The binder covered a surface of the Tissierella DUF370 domain-containing protein that comprised an exposed strand edge, neighbouring hydrophobic side chains, flanking helices and the C-terminal tail. All structures and binding effects described here were inferred by computation, not measured.

Target sequence: MIIHIGDNNYIFEKDIIAILDKKAAEGTKKTREFISKIIEDNCLIGNLDLNTKSYIIVSDNDKTMVYTSNISSKALANRNNYE

Starting minibinder, 94 residues: GSENDFTLVIYERRSKSSGRIYYLPELYAPGAEEYLFYLIFEDFSEAKKKLFVEVIDMVKEYAKEKGGKIKIKVIRLAPGSEKLLEEFLKLINQ

Structure prediction before any mutation:
Amino acid sequence: MIIHIGDNNYIFEKDIIAILDKKAAEGTKKTREFISKIIEDNCLIGNLDLNTKSYIIVSDNDKTMVYTSNISSKALANRNNYE
Amino acid sequence: GSENDFTLVIYERRSKSSGRIYYLPELYAPGAEEYLFYLIFEDFSEAKKKLFVEVIDMVKEYAKEKGGKIKIKVIRLAPGSEKLLEEFLKLINQ
Repeated sequence: MIIHIGDNNYIFEKDIIAILDKKAAEGTKKTREFISKIIEDNCLIGNLDLNTKSYIIVSDNDKTMVYTSNISSKALANRNNYE
Repeated sequence: GSENDFTLVIYERRSKSSGRIYYLPELYAPGAEEYLFYLIFEDFSEAKKKLFVEVIDMVKEYAKEKGGKIKIKVIRLAPGSEKLLEEFLKLINQ
């Protein structure tokens, strides 16, 4: 199952570990450090700017990647094909 | 409950496309916008379990900084994987 996260980016549903609200994520040191390491390792996919609303944490072949999205975490969770 | 308490609501659901049972936790903050994270917890590799625990630690720090405790509530909309739920709760409670 593929989920569209905006800006022509698609993610396999099975690879998603978490979707975080950006505003809440920026409020803790542990989360800021996690995101900083992802950026440092060139594992951030997408733009990180004032329009960014969410981080999507994925594990693809045991490699950690983070996508950014201008779509809120709540809206992204509602796009999943769940019963 | 306490006015400072967060609620981690864990839905046990069935995937429409695969038919598999998965868990979808949603974190609810008192008096604030919902802080959500989403998982498909089926058969995690050890690498995915390790990353999941790291994410859970970030969520716990968020709740602690807001001065609250996390209460866990499980909602079983499609029961059928009791051992998977037990494993999932162990990872959350580390």

Each variant was made from, and compared with, the working design, meaning the best so far. Residues belong to the binder unless assigned to the target.

Variant 1 combined p.Phe37Ile, p.Asp57Met and p.Glu61Asp, and left predicted binding essentially unchanged. Strand residue 37 shifted from target Leu20 to Ala18. In the first helix, residue 57 still only grazed target Lys30, while the shorter Asp61 stayed against that lysine but lost a hydrogen bond to its backbone and contact with target Thr28.

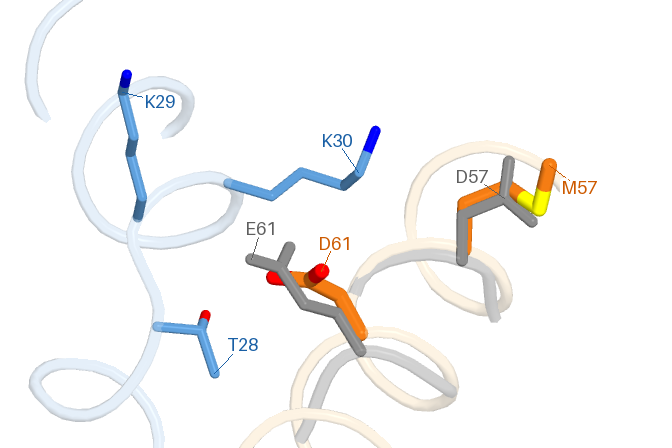
p.Glu61Asp and p.Asp57Met (old side chains gray, new orange) beside target Thr28, Lys29 and Lys30 (blue). In every panel, a dashed line is a polar contact in that particular model; the text follows the consensus of the predictions, so the two can differ.

With p.Arg13Glu, p.Tyr35Asp and p.Leu51Asp, variant 2 was a far poorer predicted binder. No reliable complex could be modelled. Helix residue Leu51 had nestled among target Ile17, Phe34, Ile57 and Thr64, where burying a carboxylate would probably be costly, although the other replacements may have contributed.

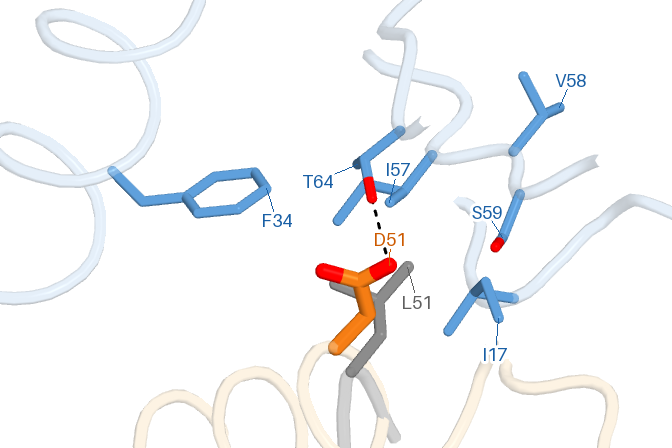
p.Leu51Asp among target Ile17, Phe34, Ile57 and Thr64.

Variant 3, carrying p.Tyr35Pro, p.Ile40Arg and p.Met58Leu, was expected to be a much stronger binder and became the working design. Strand residue Ile40 had scarcely reached the target; Arg40 formed a salt bridge with target Glu13, lay against target Ile16 and paired backbones with target Ile17. Loop residue Pro35 gave up target Ala24, and helix residue Leu58 kept target Lys30 and Phe34. Better anchoring along the strand edge was a plausible explanation, but no replacement was tested alone.

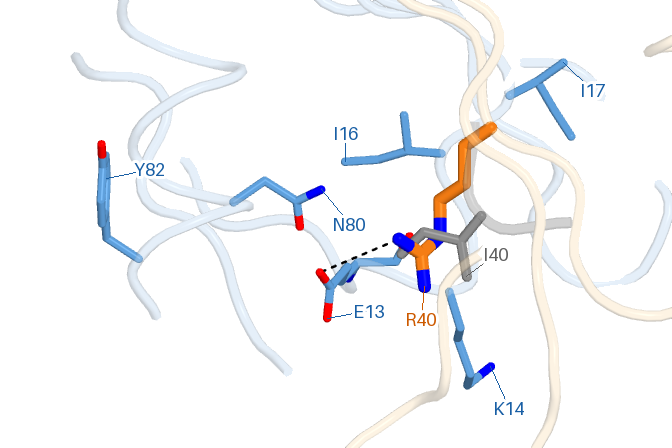
p.Ile40Arg near target Glu13, Ile16 and Ile17.

The predicted effect of p.Glu34His, p.Phe37Tyr and p.Ala47Phe in variant 4 was neutral. Loop residue 34 traded its salt bridge with target Lys74 for a hydrogen bond, Tyr37 hydrogen-bonded to target Thr31, and helix residue Phe47 additionally reached target Ser59 and Lys63. Gains and losses may have cancelled.

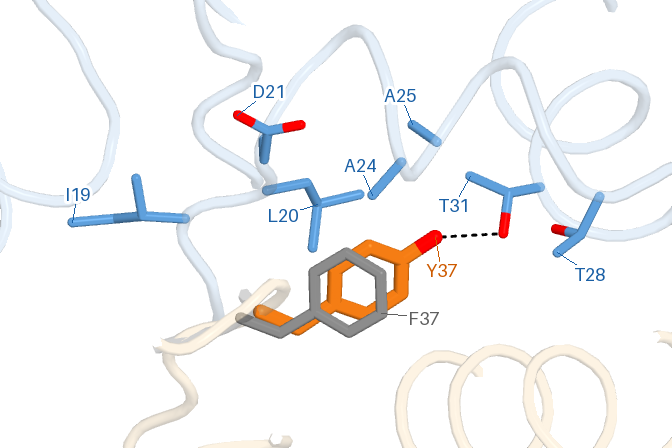
p.Phe37Tyr beside target Leu20, Ala24 and Thr31.

Variant 5 introduced p.Glu54Met alone, with no appreciable change in predicted binding. Both side chains rested on target Phe34, suggesting that extra hydrophobicity offered little at this helix position.

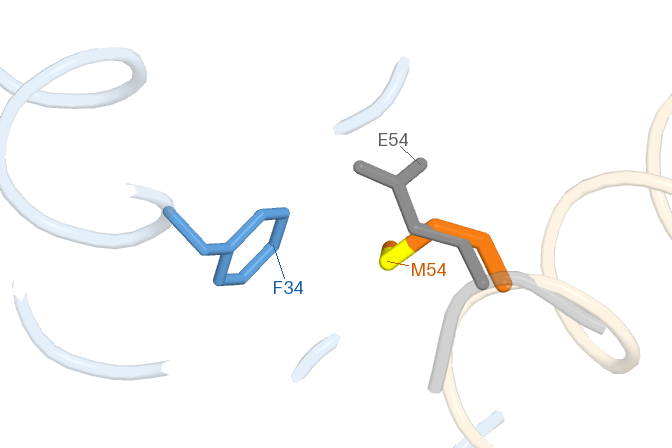
p.Glu54Met next to target Phe34.

In variant 6, p.Leu36Lys, p.Tyr38Phe and p.Arg40Leu were predicted to diminish binding sharply. These strand positions all kept their backbone pairing, but Leu40 lost arginine's interactions with target Glu13, and the salt bridge from Glu34 to target Lys74 disappeared. Backbone pairing apparently needed support from polar side chains.

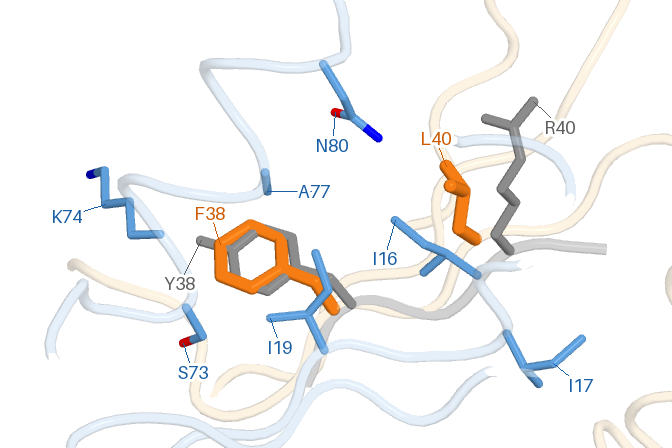
p.Tyr38Phe and p.Arg40Leu with target Ile16, Ile17, Ile19 and Lys74.

Variant 7 brought together p.Tyr38Ile, p.Leu39Ala and p.Arg40Lys, and the predicted effect was strongly negative. Ile38 no longer reached target Lys74, although Ala39 still met target Ala18. Lys40 kept the positive charge yet lost target Glu13, hinting that lysine could not reproduce arginine's reach and hydrogen bonding.

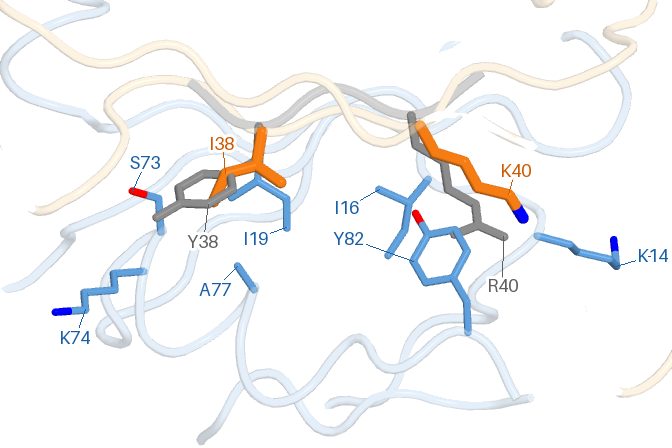
p.Tyr38Ile and p.Arg40Lys with target Ile19, Lys74 and Tyr82.

Variant 8, with p.Phe37Leu, p.Glu42Leu and p.Leu58Ile, was a poorer predicted binder. Leu37 kept target Leu20 but not Ala24 or Ala25, and loop residue 42 remained peripheral. Ile58 retained its partners, yet nearby Glu54, Val55 and Tyr62 lost contacts, perhaps because a β-branched side chain suited the helix less well.

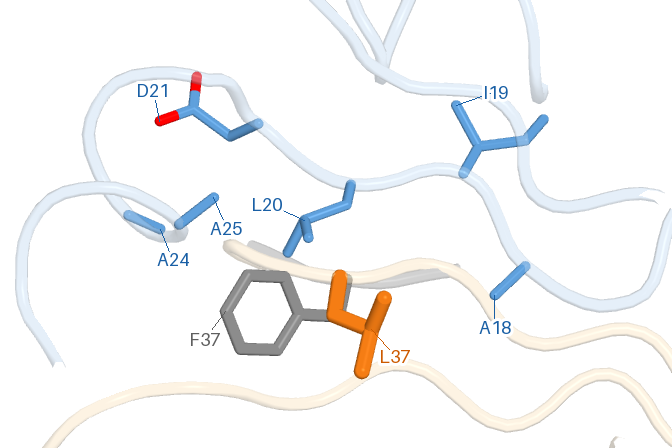
p.Phe37Leu facing target Leu20, Ala24 and Ala25.

The replacements p.Asp57Gln, p.Leu58Asp and p.Glu65Gln made variant 9 a much poorer predicted binder. Along the helix, Gln57 made no lasting contact and Gln65 stayed on target Thr28. Both Asp58 and the unchanged Glu54 lost target Phe34, consistent with a short, charged residue at 58 being a poor partner for an aromatic ring.

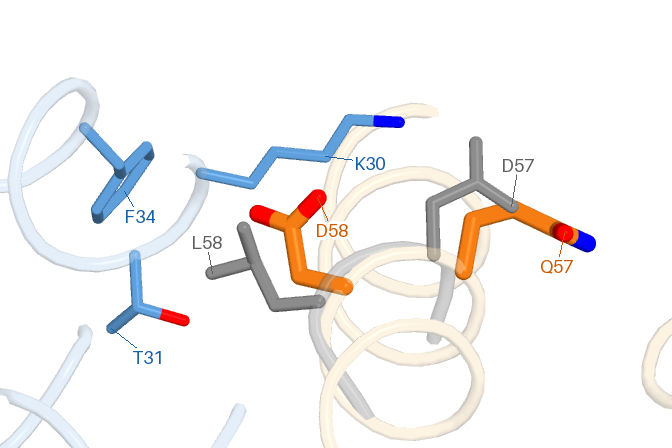
p.Leu58Asp and p.Asp57Gln near target Lys30, Thr31 and Phe34.

Variant 10 contained p.Leu39Val, p.Glu61Ser and p.Glu65Pro, and was expected to be a far weaker binder. Val39 lost target Ala18 and Pro65 lost target Thr28, whereas Ser61 still touched target Lys30. Proline, which lacks a backbone amide hydrogen, may also have distorted the helix.

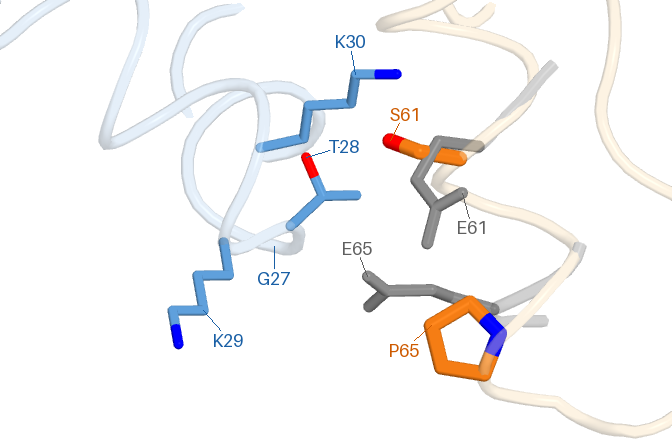
p.Glu61Ser and p.Glu65Pro beside target Thr28 and Lys30.

Alone in variant 11, p.Glu61Asp was predicted to boost binding, and it entered the working design. Aspartate kept the contact with target Lys30, while Leu58 gained target Thr31. The shorter acid may have let the helix settle more snugly, although no benefit had shown alongside the other replacements of variant 1.

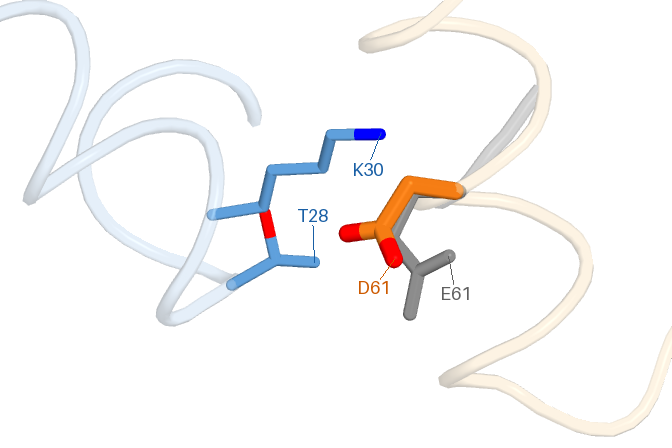
p.Glu61Asp with target Thr28 and Lys30.

For variant 12, p.Glu34Met, p.Phe37Lys and p.Leu51Met had a strongly negative predicted effect. The binder could not be placed with confidence, so only the former contacts offered clues. Met34 removed the acid that had paired with target Lys74, Lys37 put a charge where phenylalanine had met target Leu20 and Ala24, and Met51 reshaped a closely surrounded side chain.

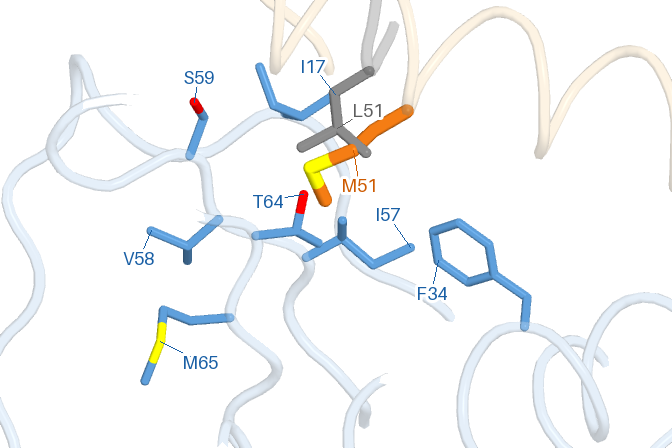
p.Leu51Met, overlaid on the earlier design's pose, among target Ile17, Phe34 and Ile57.

Variant 13 carried only p.Leu51Ala and was expected to be a weaker binder. Leucine had filled the space between target Ile17, Phe34, Ile57, Ser59 and Thr64, whereas alanine merely brushed part of it. This isolated replacement suggested that the site rewarded hydrophobic bulk.

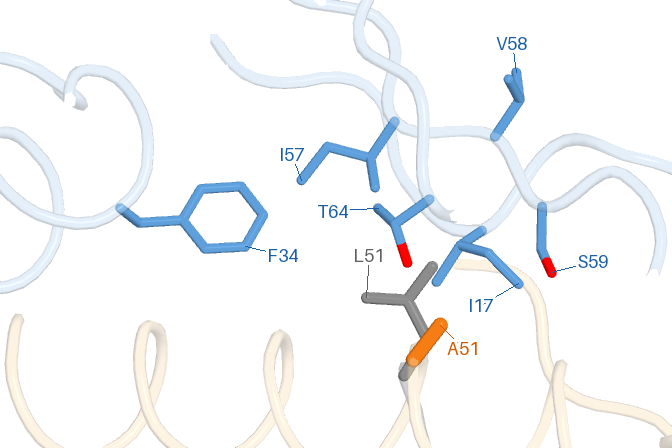
p.Leu51Ala amid target Ile17, Phe34, Ile57 and Ser59.

Predicted binding held about level with p.Tyr22Val, p.Gly67Asn and p.Lys73Glu in variant 14. Strand residue Val22 met target Tyr82, as did Arg13 and Ser15, while Arg40 lost its salt bridge to target Glu13. Loop position 67 and strand position 73 stayed clear of the interface.

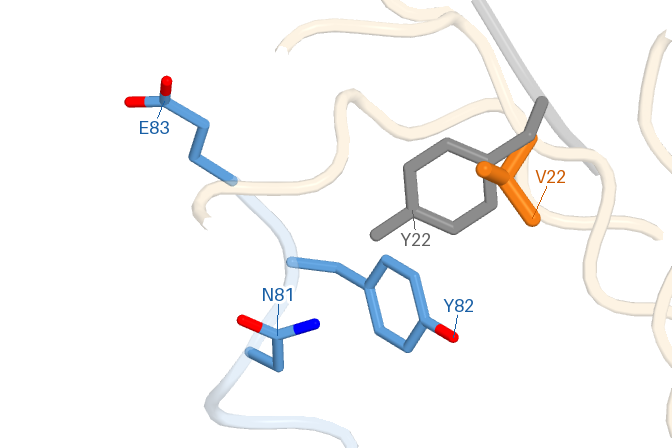
p.Tyr22Val beside target Asn81, Tyr82 and Glu83.

Together, p.Leu24Glu, p.Asp61Glu and p.Arg76Lys in variant 15 were predicted to diminish binding. Strand residue 24 largely withdrew from target Asn81, and position 76 had no steady partner before or after. With glutamate back at 61, Leu58 lost target Thr31, mirroring variant 11, though Glu24 may have shared responsibility.

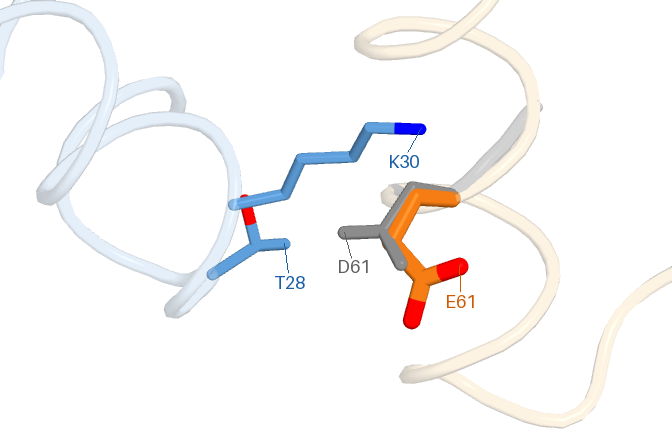
p.Asp61Glu near target Thr28 and Lys30.

Variant 16, bearing p.Arg13Trp, p.Leu58Glu and p.Tyr62Ser, was a far poorer predicted binder. It yielded no dependable bound structure. Arg13 had lacked a steady partner, but Leu58 had covered target Lys30, Thr31 and Phe34, and Tyr62 had covered target Ala24, Gly27 and Thr28. Adding charge and removing a ring probably undermined this helix face.

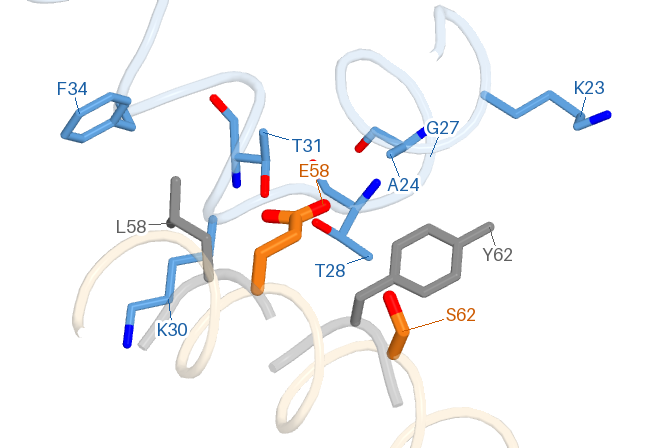
p.Leu58Glu and p.Tyr62Ser, overlaid on the earlier design's pose, with target Ala24, Thr28 and Phe34.

In variant 17, p.Lys66Gln made little difference to predicted binding. A hydrogen bond from the helix end to the backbone of target Gly27 vanished, while Ser17 gained one to target Glu83. The lysine's bond appeared dispensable.

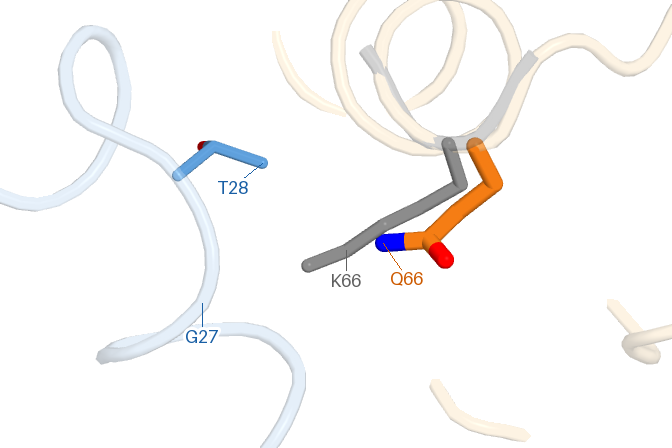
p.Lys66Gln next to target Gly27 and Thr28.

Variant 18 combined p.Leu58Phe, p.Leu84Ser and p.Asn93Lys, with a negative predicted effect. Phe58 kept target Lys30 and Phe34 but lost Thr31, suggesting that the ring fitted less well than leucine. Positions 84 and 93, in the second helix, lay outside the interface, though they might have affected the binder's fold.

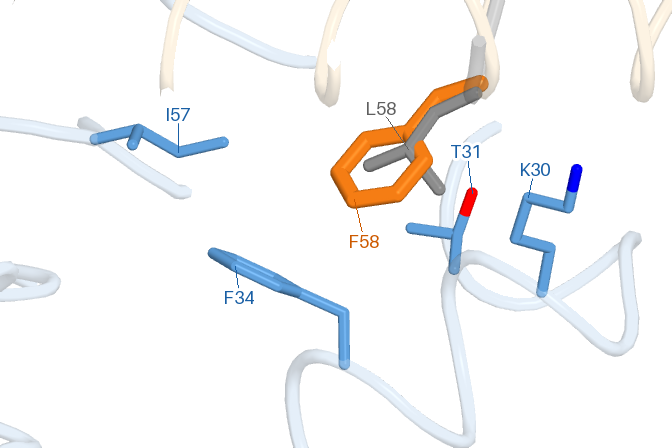
p.Leu58Phe facing target Lys30, Thr31 and Phe34.

With p.Tyr22Ile, p.Phe37Val and p.Lys66Ile, variant 19 was a better predicted binder and became the working design. Ile22 lay against target Tyr82, and Arg13 gained hydrogen bonds to the backbone of target Tyr82 and Glu83. Val37 kept only target Leu20, Ile66 lost the bond to target Gly27, and Arg40 lost its salt bridge. A closer hold on the target's tail may have outweighed these losses, but individual contributions were not separated.

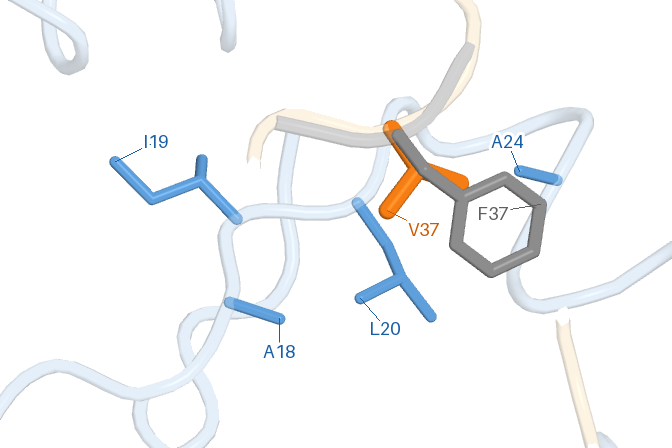
p.Phe37Val beside target Ala18, Leu20 and Ala24.

Variant 19 was the best design overall and was expected to be a far stronger binder than the start. It carried p.Tyr22Ile, p.Tyr35Pro, p.Phe37Val, p.Ile40Arg, p.Met58Leu, p.Glu61Asp and p.Lys66Ile.

Final sequence: GSENDFTLVIYERRSKSSGRIIYLPELYAPGAEEPLVYLRFEDFSEAKKKLFVEVIDLVKDYAKEIGGKIKIKVIRLAPGSEKLLEEFLKLINQ

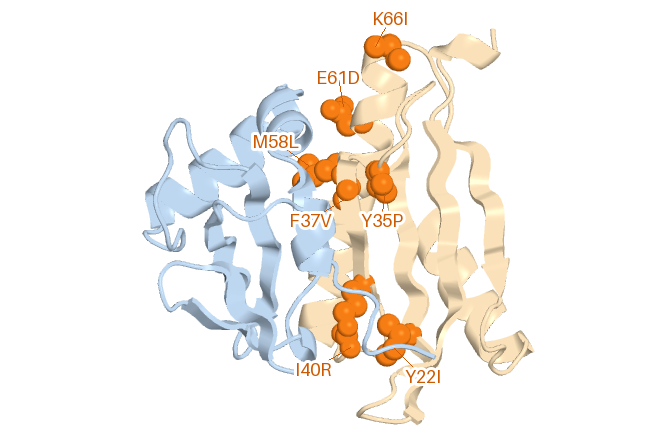
The final complex, with the target pale blue, the binder pale orange and side chains differing from the start as orange spheres.

For this target, the predictions favored a helix presenting leucines at 51 and 58 to the hydrophobic patch around target Ile17, Phe34 and Ile57, with a short acid at 61 beside target Lys30 and Tyr62 retained over target Ala24 and Thr28. They also favored a strand pairing with the target's edge through positions 36, 38 and 40, with tyrosine at 38, arginine at 40 and an uncharged, not necessarily aromatic, side chain at 37 against target Leu20. Arginine's salt bridge itself appeared dispensable. The best model also kept Glu34 opposite target Lys74 and held the target's tail through residues 13 to 17 and an aliphatic residue at 22. The predictions disfavored shrinking Leu51 and, on the less certain evidence of combined replacements, acids at 51 or 58, isoleucine or phenylalanine at 58, lysine at 37, leucine or lysine at 40, and proline within the contacting helix.